Edits to a minibinder against LptA, and what each one does

The target is the lipopolysaccharide export system protein LptA from Halothiobacillus.

Target sequence: MIQNPFHTPALQEYPTSRTGTSLIALTLAALALASPNAFAAKADRSKPIEVSANEKITDYKNGTSVYTGQVVIDQGSLHATGDKATLYVKNGQLVRAELDGKPATFQELDEKNQLVKGSATHATYLATEQKIVLTGNAQLNRQGDRLAAQRITYNMKDEVVQAGGPDNGGRVHVTIQPRNKKENPSSTDDTPSGNTSTQSVKP

Starting binder, 71 residues: DPSLLIIRVPSKSRVRILDDDGNLLMIIEIDTDDDDPFDVYIYDDDDDDDDPIRVEVFDADGNLIKAVEID

Modelled complex:
């Protein structure tokens, strides 16, 4: 007799099984994968969405869920925080997510595996377009380079960022950080004994 | 010393920011609700002036209309 640990999460309350599994159904799934742009989407979008909040109200008739209080959203490398989130789901798929906060924040790894951070009063994730729209004191940071505007649209599929907004004369601010070309770390490979003769003497 | 560039760009324009090796650092599309010119504030670090950045502005038709270096 073989012993197996059966600690499986029981997510299924009433099993509904359909007889008649067919190879034709597998062929149809293969046709759905014929889209040639599949590797433009990083794995984040296909990962499960995990939401933590103090309260959740779901209107399953309209496919919306409203989360309030210390909201945290995780999906792959995407990590977002805010005070209130509204998720729109259609046919079991996330279509749009709205996040409000003081500020609402997000961070993710882009297609070059580089850290991107953003903040705004409002953030809208357009899942089907793979875009994040930040509005209200919007800021975006990529590897230390910062963009600030009233509205920032970040396209997760490329490096183009849209910025602008209502009549705010001169309202796009960009800060470019120096590239870290650190090439000479102190190269001491044989440090047997530490000497701590440190003295701050100034002229 | 503050390294600040203020450039006025069309309400529909594209701003490209490059390092001194020509690597693209950022592309910003400006799209505002009216036709008024729009100001872009670009702050450079001021370690020294051996790391200039280049700013290129394209209009809505894709024509290069401005090119500026910041050191």
């Amino acid at each position: 007799m073989i012993q197996n640990p059966f600690h499986t999460p029981a997510l299924q309350e009433y099993p509904t099984s359909r007889t008649g599994t067919s190879l034709i159904a597998l062929t149809l799934a293969a046709l759905a994968l014929a889209s040639p742009n599949a590797f433009a989407a990083k794995a984040d979008r296909s990962k499960p969405i995990e939401v933590s909040a103090n309260e959740k109200i779901t209107d399953y008739k309209n496919g919306t869920s409203v989360y309030t209080g210390q909201v945290v959203i995780d999906q792959g490398s995407l990590h977002a925080t805010g005070d209130k989130a509204t998720l729109y789901v259609k046919n079991g798929q996330l279509v749009r997510a709205e996040l409000d906060g003081k500020p609402a924040t997000f961070q993710e790894l882009d297609e070059k595996n580089q850290l991107v951070k953003g903040s705004a009063t409002h953030a809208t994730y357009l899942a089907t377009e793979q875009k994040i729209v930040l509005t209200g004191n919007a800021q975006l940071n990529r590897q230390g380079d910062r963009l600030a505007a009233q509205r920032i649209t970040y396209n997760m599929k490329d490096e183009v960022v849209q910025a602008g907004g209502p009549d705010n004369g001169g309202r796009v601010h960009v800060t470019i950080q120096p590239r870290n070309k650190k090439e000479n770390p102190s190269s001491t490979d044989d440090t047997p004994s530490g000497n701590t003769s440190t003295q701050s003497v100034k002229p | 010393d503050p390294s600040l560039l203020i450039i006025r760009v069309p309400s529909k324009s594209r701003v490209r920011i490059l390092d001194d090796d020509g690597n693209l650092l950022m592309i910003i599309e400006i799209d505002t609700d009216d036709d008024d010119p729009f100001d872009v504030y670009i702050y450079d670090d001021d370690d020294d002036d051996d790391d200039p950045i280049r700013v290129e502005v394209f209009d809505a038709d894709g024509n290069l209309i401005k090119a500026v270096e910041i050191d």

Everything below, structures and binding effects alike, is a computed estimate that would need experiments to confirm it.

Start with D31, on the binder's third strand. Its acidic side chain sits at the edge of the interface and makes only slight contact with the target's A163 and G165. Does the D31V mutant hold on to the target more tightly? Seemingly yes, and the predicted gain is large, so D31V is carried forward. V31 now lies against the target's Q162, and its backbone hydrogen-bonds with A163 and G165. Elsewhere, the binder's R14 gains contact with V160, while D45 loses its touch on P178. A likely reason is that an uncharged, apolar side chain suits this spot beside an alanine better than a charged one.

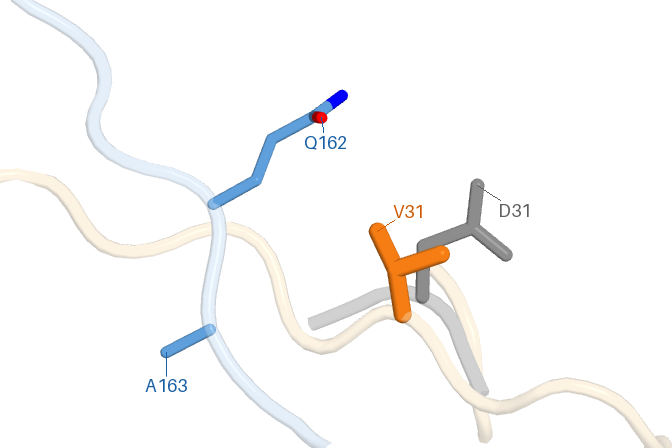
Close-up of D31V, with the old side chain in gray, the new one in orange and the target's Q162 and A163 in blue. The close-ups each come from a single predicted structure, whose polar contacts are dashed; only those that persist from model to model count as bonds in the text.

Next, two neighbors on the binder's fourth strand. Y41 rests against the target's R171 and H173 and pairs through its backbone with V172 and V174; I42 presses on V174. What happens to binding if we go with Y41E and I42M together? It gets much weaker, by prediction, and the current lead stays as it was. E41 hydrogen-bonds to H173 but keeps backbone pairing only with V174, and M42 finds no lasting contact. The binder's R14 also loses V160, and Y43 loses H173. Lost apolar contact at V174 may be part of the cause, but the two edits can't be separated here.

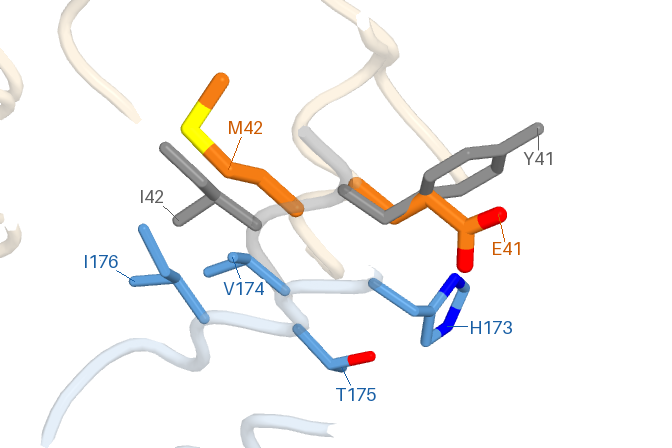
Close-up of Y41E and I42M near the target's H173, V174, T175 and I176.

Stay on that strand. V40 covers the target's V172, and Y41 has the contacts just described. Classify the effect of V40A plus Y41F on interface affinity: enhancing, neutral or detrimental? Detrimental, and strongly so in the predictions; neither edit is kept. The model doesn't settle on a reliable placement for this mutant, so there are no new contacts to read. V40A trims an apolar side chain, which could leave V172 less well covered. Y41F keeps the ring but drops the hydroxyl. Which edit matters more is unknown.

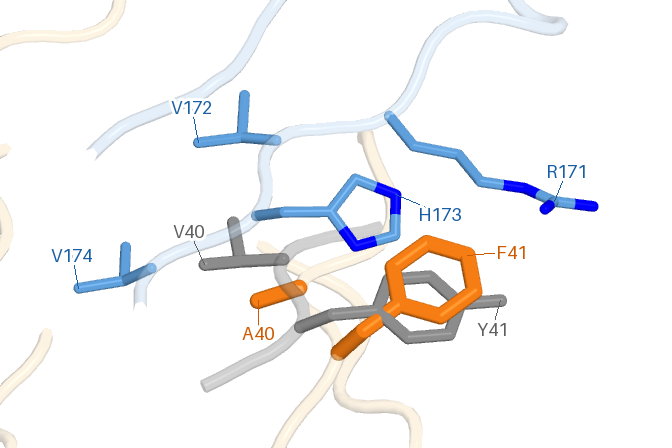
Close-up of V40A and Y41F, laid onto the earlier design's pose, with the target's R171, V172, H173 and V174.

I27, on the binder's third strand, does two jobs: its side chain lies on the target's V160, and its backbone hydrogen-bonds with V161. So if I introduce I27S, does binding go down? Yes, it is predicted to drop, and the current lead keeps I27. S27 retains the backbone bond to V161 but loses V160. The binder also settles somewhat differently: I28 picks up A163 and Y41 gains a hydrogen bond to R171, while I30 gives up V172. Serine is probably too small to maintain the contact with V160.

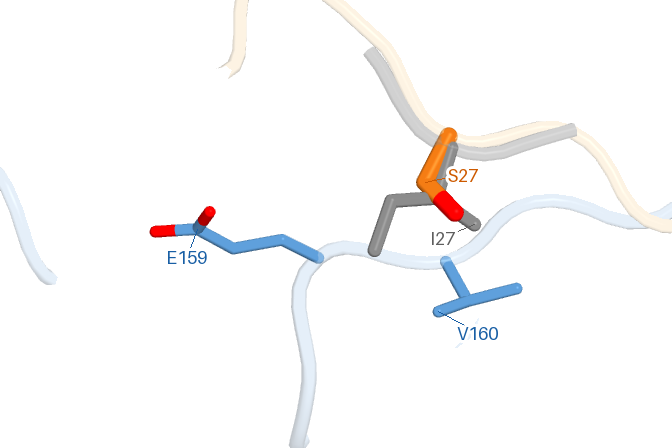
Close-up of I27S beside the target's E159 and V160.

Two more positions on strand 3 change together. M26 reaches the target's D145 and V174. E29 hydrogen-bonds to Q162 and lies against it, while its backbone pairs with V161 and A163. When you have a moment, I would like to know how the M26V, E29A mutant compares with the current lead in its affinity for the target. It falls short, according to the predictions, and isn't adopted. V26 no longer reaches V174 and only grazes D145 and I176. A29 keeps the backbone pairing and some contact with Q162, but not the hydrogen bond. The binder's I28 and I30 also lose L147 and V172. Both new side chains are shorter, which plausibly costs reach, though the blame can't be divided between them.

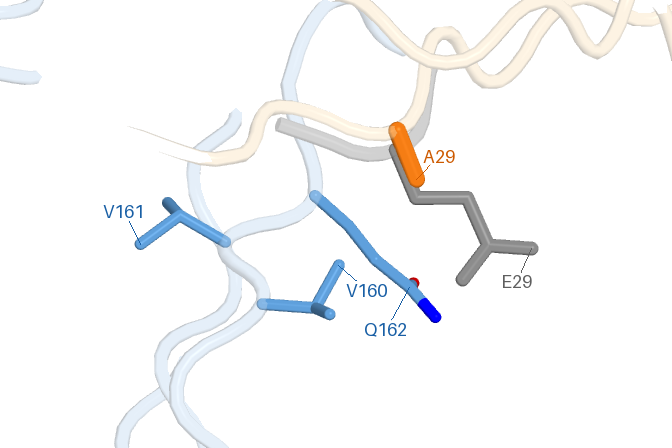
Close-up of E29A, from the M26V, E29A mutant, with the target's V160, V161 and Q162.

D46 sits in the loop after strand 4, touching the target's P178. Is D46S expected to increase the affinity of the binder for the target? No; no real change is expected, and D46 stays. S46 touches P178 just as the aspartate does. That shared contact probably explains the level result, and it suggests that the negative charge does little here in this version of the binder.

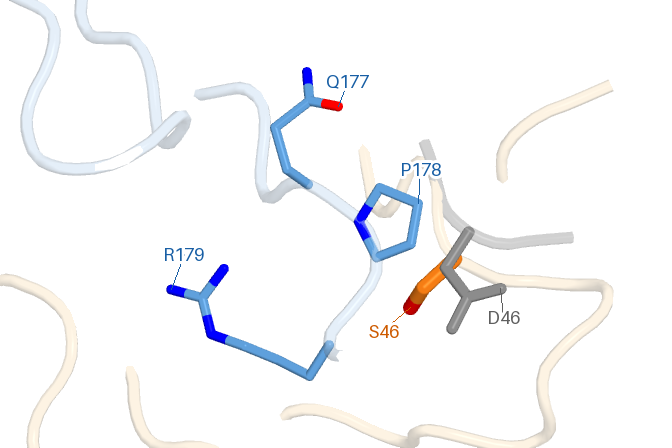
Close-up of D46S near the target's Q177, P178 and R179.

Now a pair at the end of strand 4. Y43 hydrogen-bonds to the target's H173, lies over H173 and T175, and pairs through its backbone with V174 and I176. D45, in the adjoining loop, offers only a backbone bond with I176. Does the Y43E, D45R mutant hold on more tightly? Seemingly yes: it is predicted to bind better, and both edits join the current lead. E43 gives up H173 but keeps T175 and its backbone pairing. R45 keeps its backbone bond and adds side-chain contact with T175 and P178. The longer arginine is a reasonable candidate for the gain, but the two edits weren't tested apart.

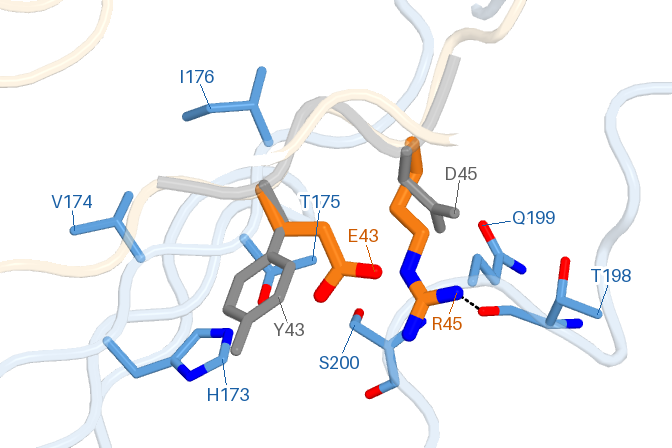
Close-up of Y43E and D45R, with the target's H173, V174, T175 and I176 among the residues drawn.

R14, on the binder's second strand, lies along the target's V160. E43 touches T175 and pairs through its backbone with V174 and I176. What happens to binding if we go with R14N and E43D? It gets weaker, the predictions say, and the current lead is unchanged. N14 only skims V160, whereas D43 keeps every contact E43 had. The shorter side chain at 14 is therefore the more visible loss, although a contribution from E43D can't be excluded.

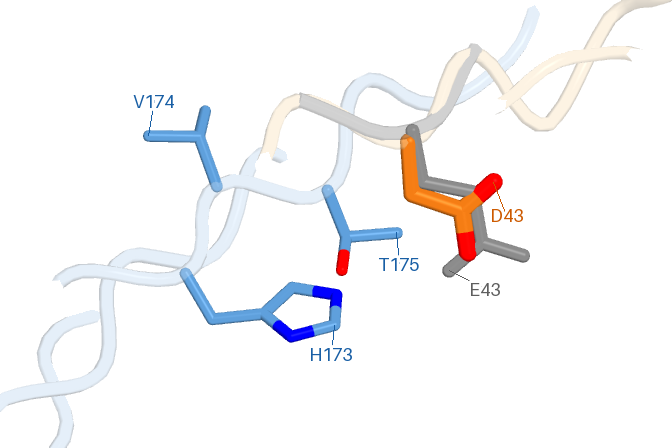
Close-up of E43D, from the R14N, E43D mutant, with the target's H173, V174 and T175.

Back to Y41, still resting on the target's R171 and H173 with its backbone paired to V172 and V174. It changes along with D49, a loop residue with no lasting contact. Classify the effect of Y41D plus D49P on interface affinity: enhancing, neutral or detrimental? Enhancing, by prediction, and both edits are carried forward. D41 forms a salt bridge with R171 while keeping H173 and the full backbone pairing. P49 still touches nothing on the target, and the binder as a whole shifts a little. Opposite charges meeting at R171 offer a likely reason, but P49 could also help in ways the contacts don't show.

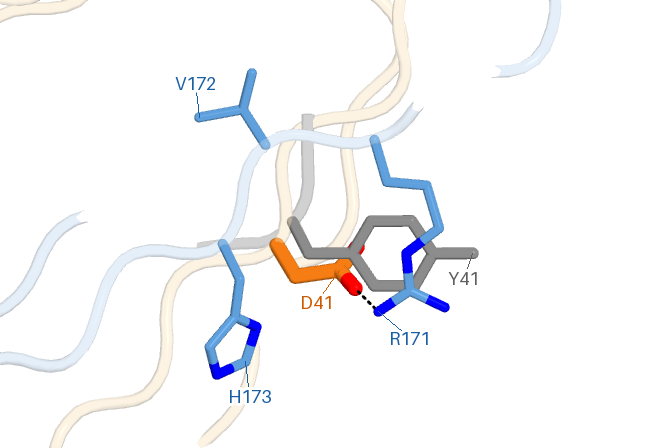
Close-up of Y41D, from the Y41D, D49P mutant, with the target's R171, V172 and H173.

R45 now touches the target's T175 and P178 and hydrogen-bonds through its backbone with I176. If I introduce R45K, does binding go down? No, it holds about steady in the predictions, and the current lead keeps arginine. K45 stays on T175, trades P178 for Q177 and retains the backbone bond. Nearby, the binder's F38 gains contact with D167. Both side chains are long and positively charged, which probably makes them interchangeable here.

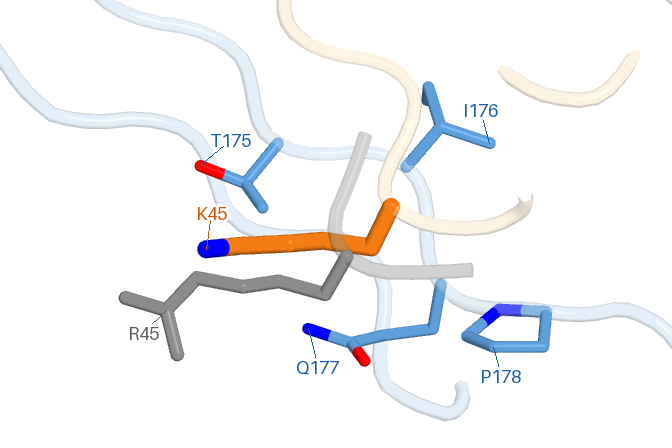
Close-up of R45K with the target's T175, I176, Q177 and P178.

E29 returns, with its hydrogen bond to the target's Q162 and its backbone pairing to V161 and A163. Alongside it is D33, a loop residue that forms a salt bridge with R151 and rests on P166. When you have a moment, how does the E29D, D33M mutant compare with the current lead in predicted affinity? It falls short, and neither edit is kept. D29 gains contact with V160 and keeps its backbone pairing, but the hydrogen bond to Q162 is gone. M33 still covers P166 but, being uncharged, can't pair with R151. The binder's V31 also loses its backbone bond with G165, while E43 gains a hydrogen bond to H173. The lost polar partners are a plausible cause, with no way to weigh one against the other.

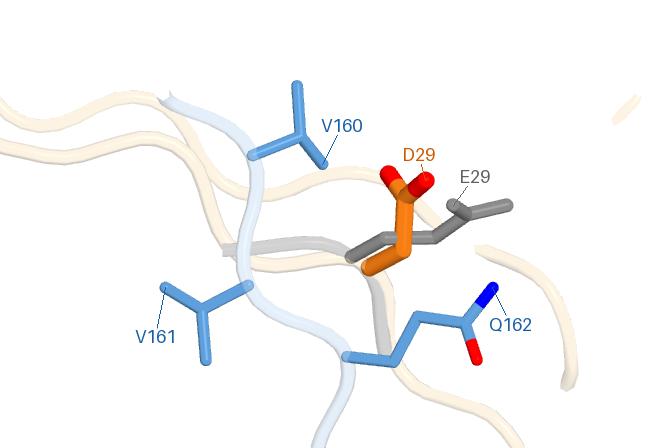
Close-up of E29D, from the E29D, D33M mutant, with the target's V160, V161 and Q162.

I30, on strand 3, presses on the target's V172; D34, in the loop beyond, touches nothing steadily. Is I30V with D34N expected to increase the affinity of the binder for the target? No; roughly the same affinity is expected, and the current lead stands. The smaller V30 loses V172 and just brushes A163, while N34 picks up a hydrogen bond to D167. One gain may be offsetting one loss, but the paired test can't show that.

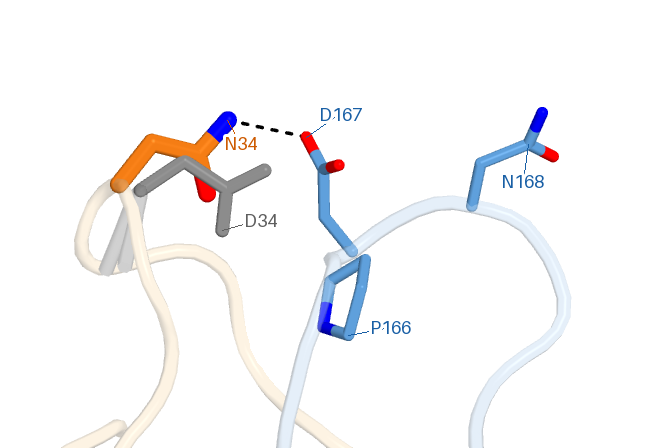
Close-up of D34N, from the I30V, D34N mutant, with the target's P166, D167 and N168.

D19, in a loop, has no lasting contact with the target. L25, on strand 3, lightly touches D145, I176 and R179. Does the D19R, L25Y mutant hold on more tightly? Seemingly not; its predicted grip loosens, and both edits are dropped. Y25 makes firmer contact with I176 and R179, and the binder's E43 gains a hydrogen bond to H173. R19, however, ends up near R179 and K181, all three positively charged. That repulsion may outweigh the new contacts, though L25Y could share the blame.

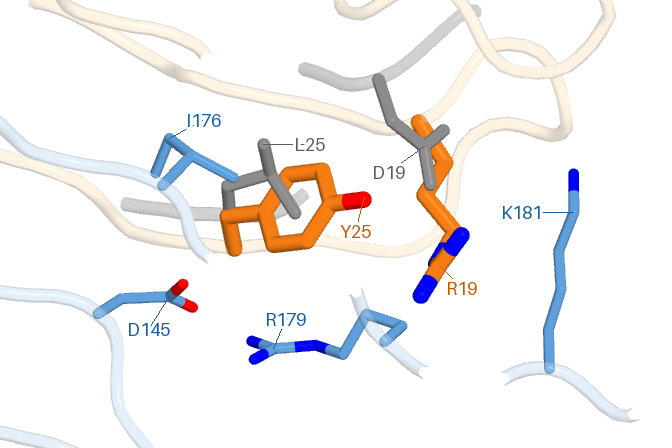
Close-up of D19R and L25Y near the target's D145, I176, R179 and K181.

I17, on strand 2, lies against the target's V174 and I176. What happens to binding if we go with I17Y? It becomes much weaker, by prediction, so isoleucine stays. Y17 touches the same two residues, so its own contacts don't explain the drop. The changes are around it: the binder's I42 loses V174, F38 loses G165, and I28 moves onto V174. Tyrosine's greater bulk may be disturbing its neighbors, but that is only a partial account of so large an effect.

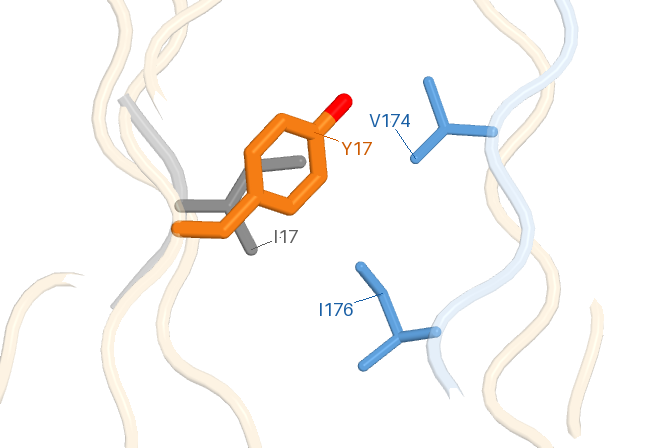
Close-up of I17Y with the target's V174 and I176.

I27 comes up again, still on the target's V160 and still bonded through its backbone to V161. Classify the effect of I27D on interface affinity: enhancing, neutral or detrimental? Neutral, in the predictions, and I27 remains in the current lead. D27 keeps both contacts, unlike the serine tried earlier, which lost V160. Holding that contact may matter more than being apolar. There are small costs elsewhere: the binder's F38 loses G165, and R45 comes near R146, which has the same charge.

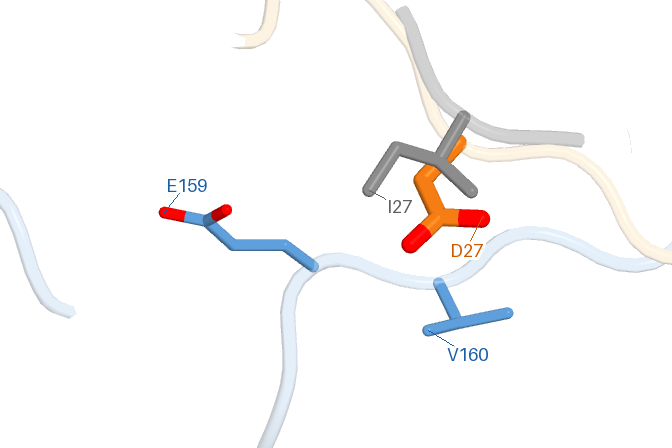
Close-up of I27D beside the target's E159 and V160.

I53, on the binder's fifth strand, rests on the target's I176. If I introduce I53L, does binding go down? No, it is predicted to go up, and L53 is carried forward. Leucine keeps I176 and also reaches R179. Around it, the binder's D44 and D46 now form salt bridges with R179. Leucine is the same size as isoleucine but branches differently, which may let it meet R179 and leave that positive charge well placed for the two aspartates.

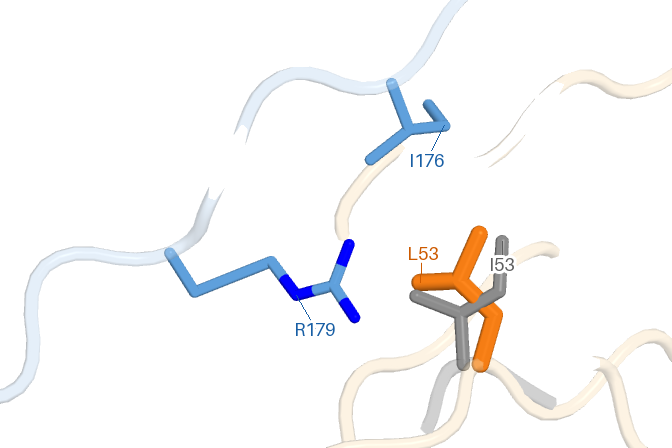
Close-up of I53L with the target's I176 and R179.

The overall best is therefore the starting binder with D31V, Y41D, Y43E, D45R, D49P and I53L, predicted to bind far better than the start.

Final design: DPSLLIIRVPSKSRVRILDDDGNLLMIIEIVTDDDDPFDVDIEDRDDDPDDPLRVEVFDADGNLIKAVEID

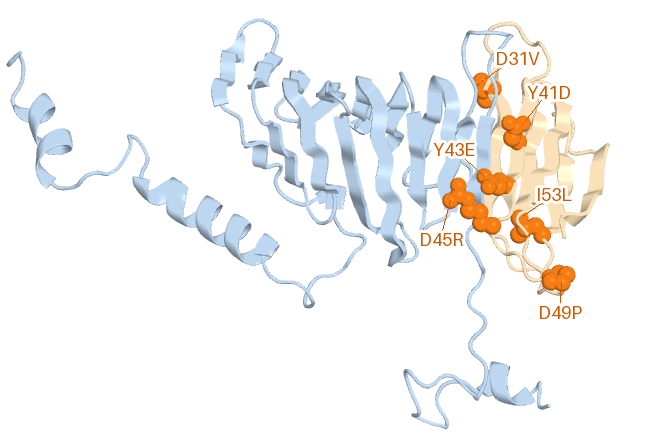
The whole final complex, with the target in pale blue, the binder in pale orange and the side chains that differ from the start as orange spheres.

What does this target want from a binder? The predictions favor two binder strands, the third and fourth, pairing through their backbones with the target's V161 to G165 and V172 to I176. Between them runs an apolar patch centered on V172, V174 and I176, which calls for apolar side chains that fit: I17, M26, V40, I42 and L53. Tyrosine at 17 is predicted to be costly, and the mutants that changed 26, 40 or 42 all fare worse, though always with a second edit.

Around that patch, charge matters. The target's R151, R171 and R179 favor acidic partners, supplied here by D33, by D39 and D41, and by D44, D46 and D51. D46S looks neutral, but it was tried before D46 paired with R179, so that result may not carry over. Position 45 accepts either long, positive side chain, whereas a positive charge at 19, near R179 and K181, looks risky.

At the edges, E29 seems worth keeping for its hydrogen bond to Q162, since both mutants that lose it are predicted to be weaker, each with another edit in play. Valine suits position 31 better than aspartate. Position 27 tolerates isoleucine or aspartate but not serine, so the thing to protect there appears to be contact with V160.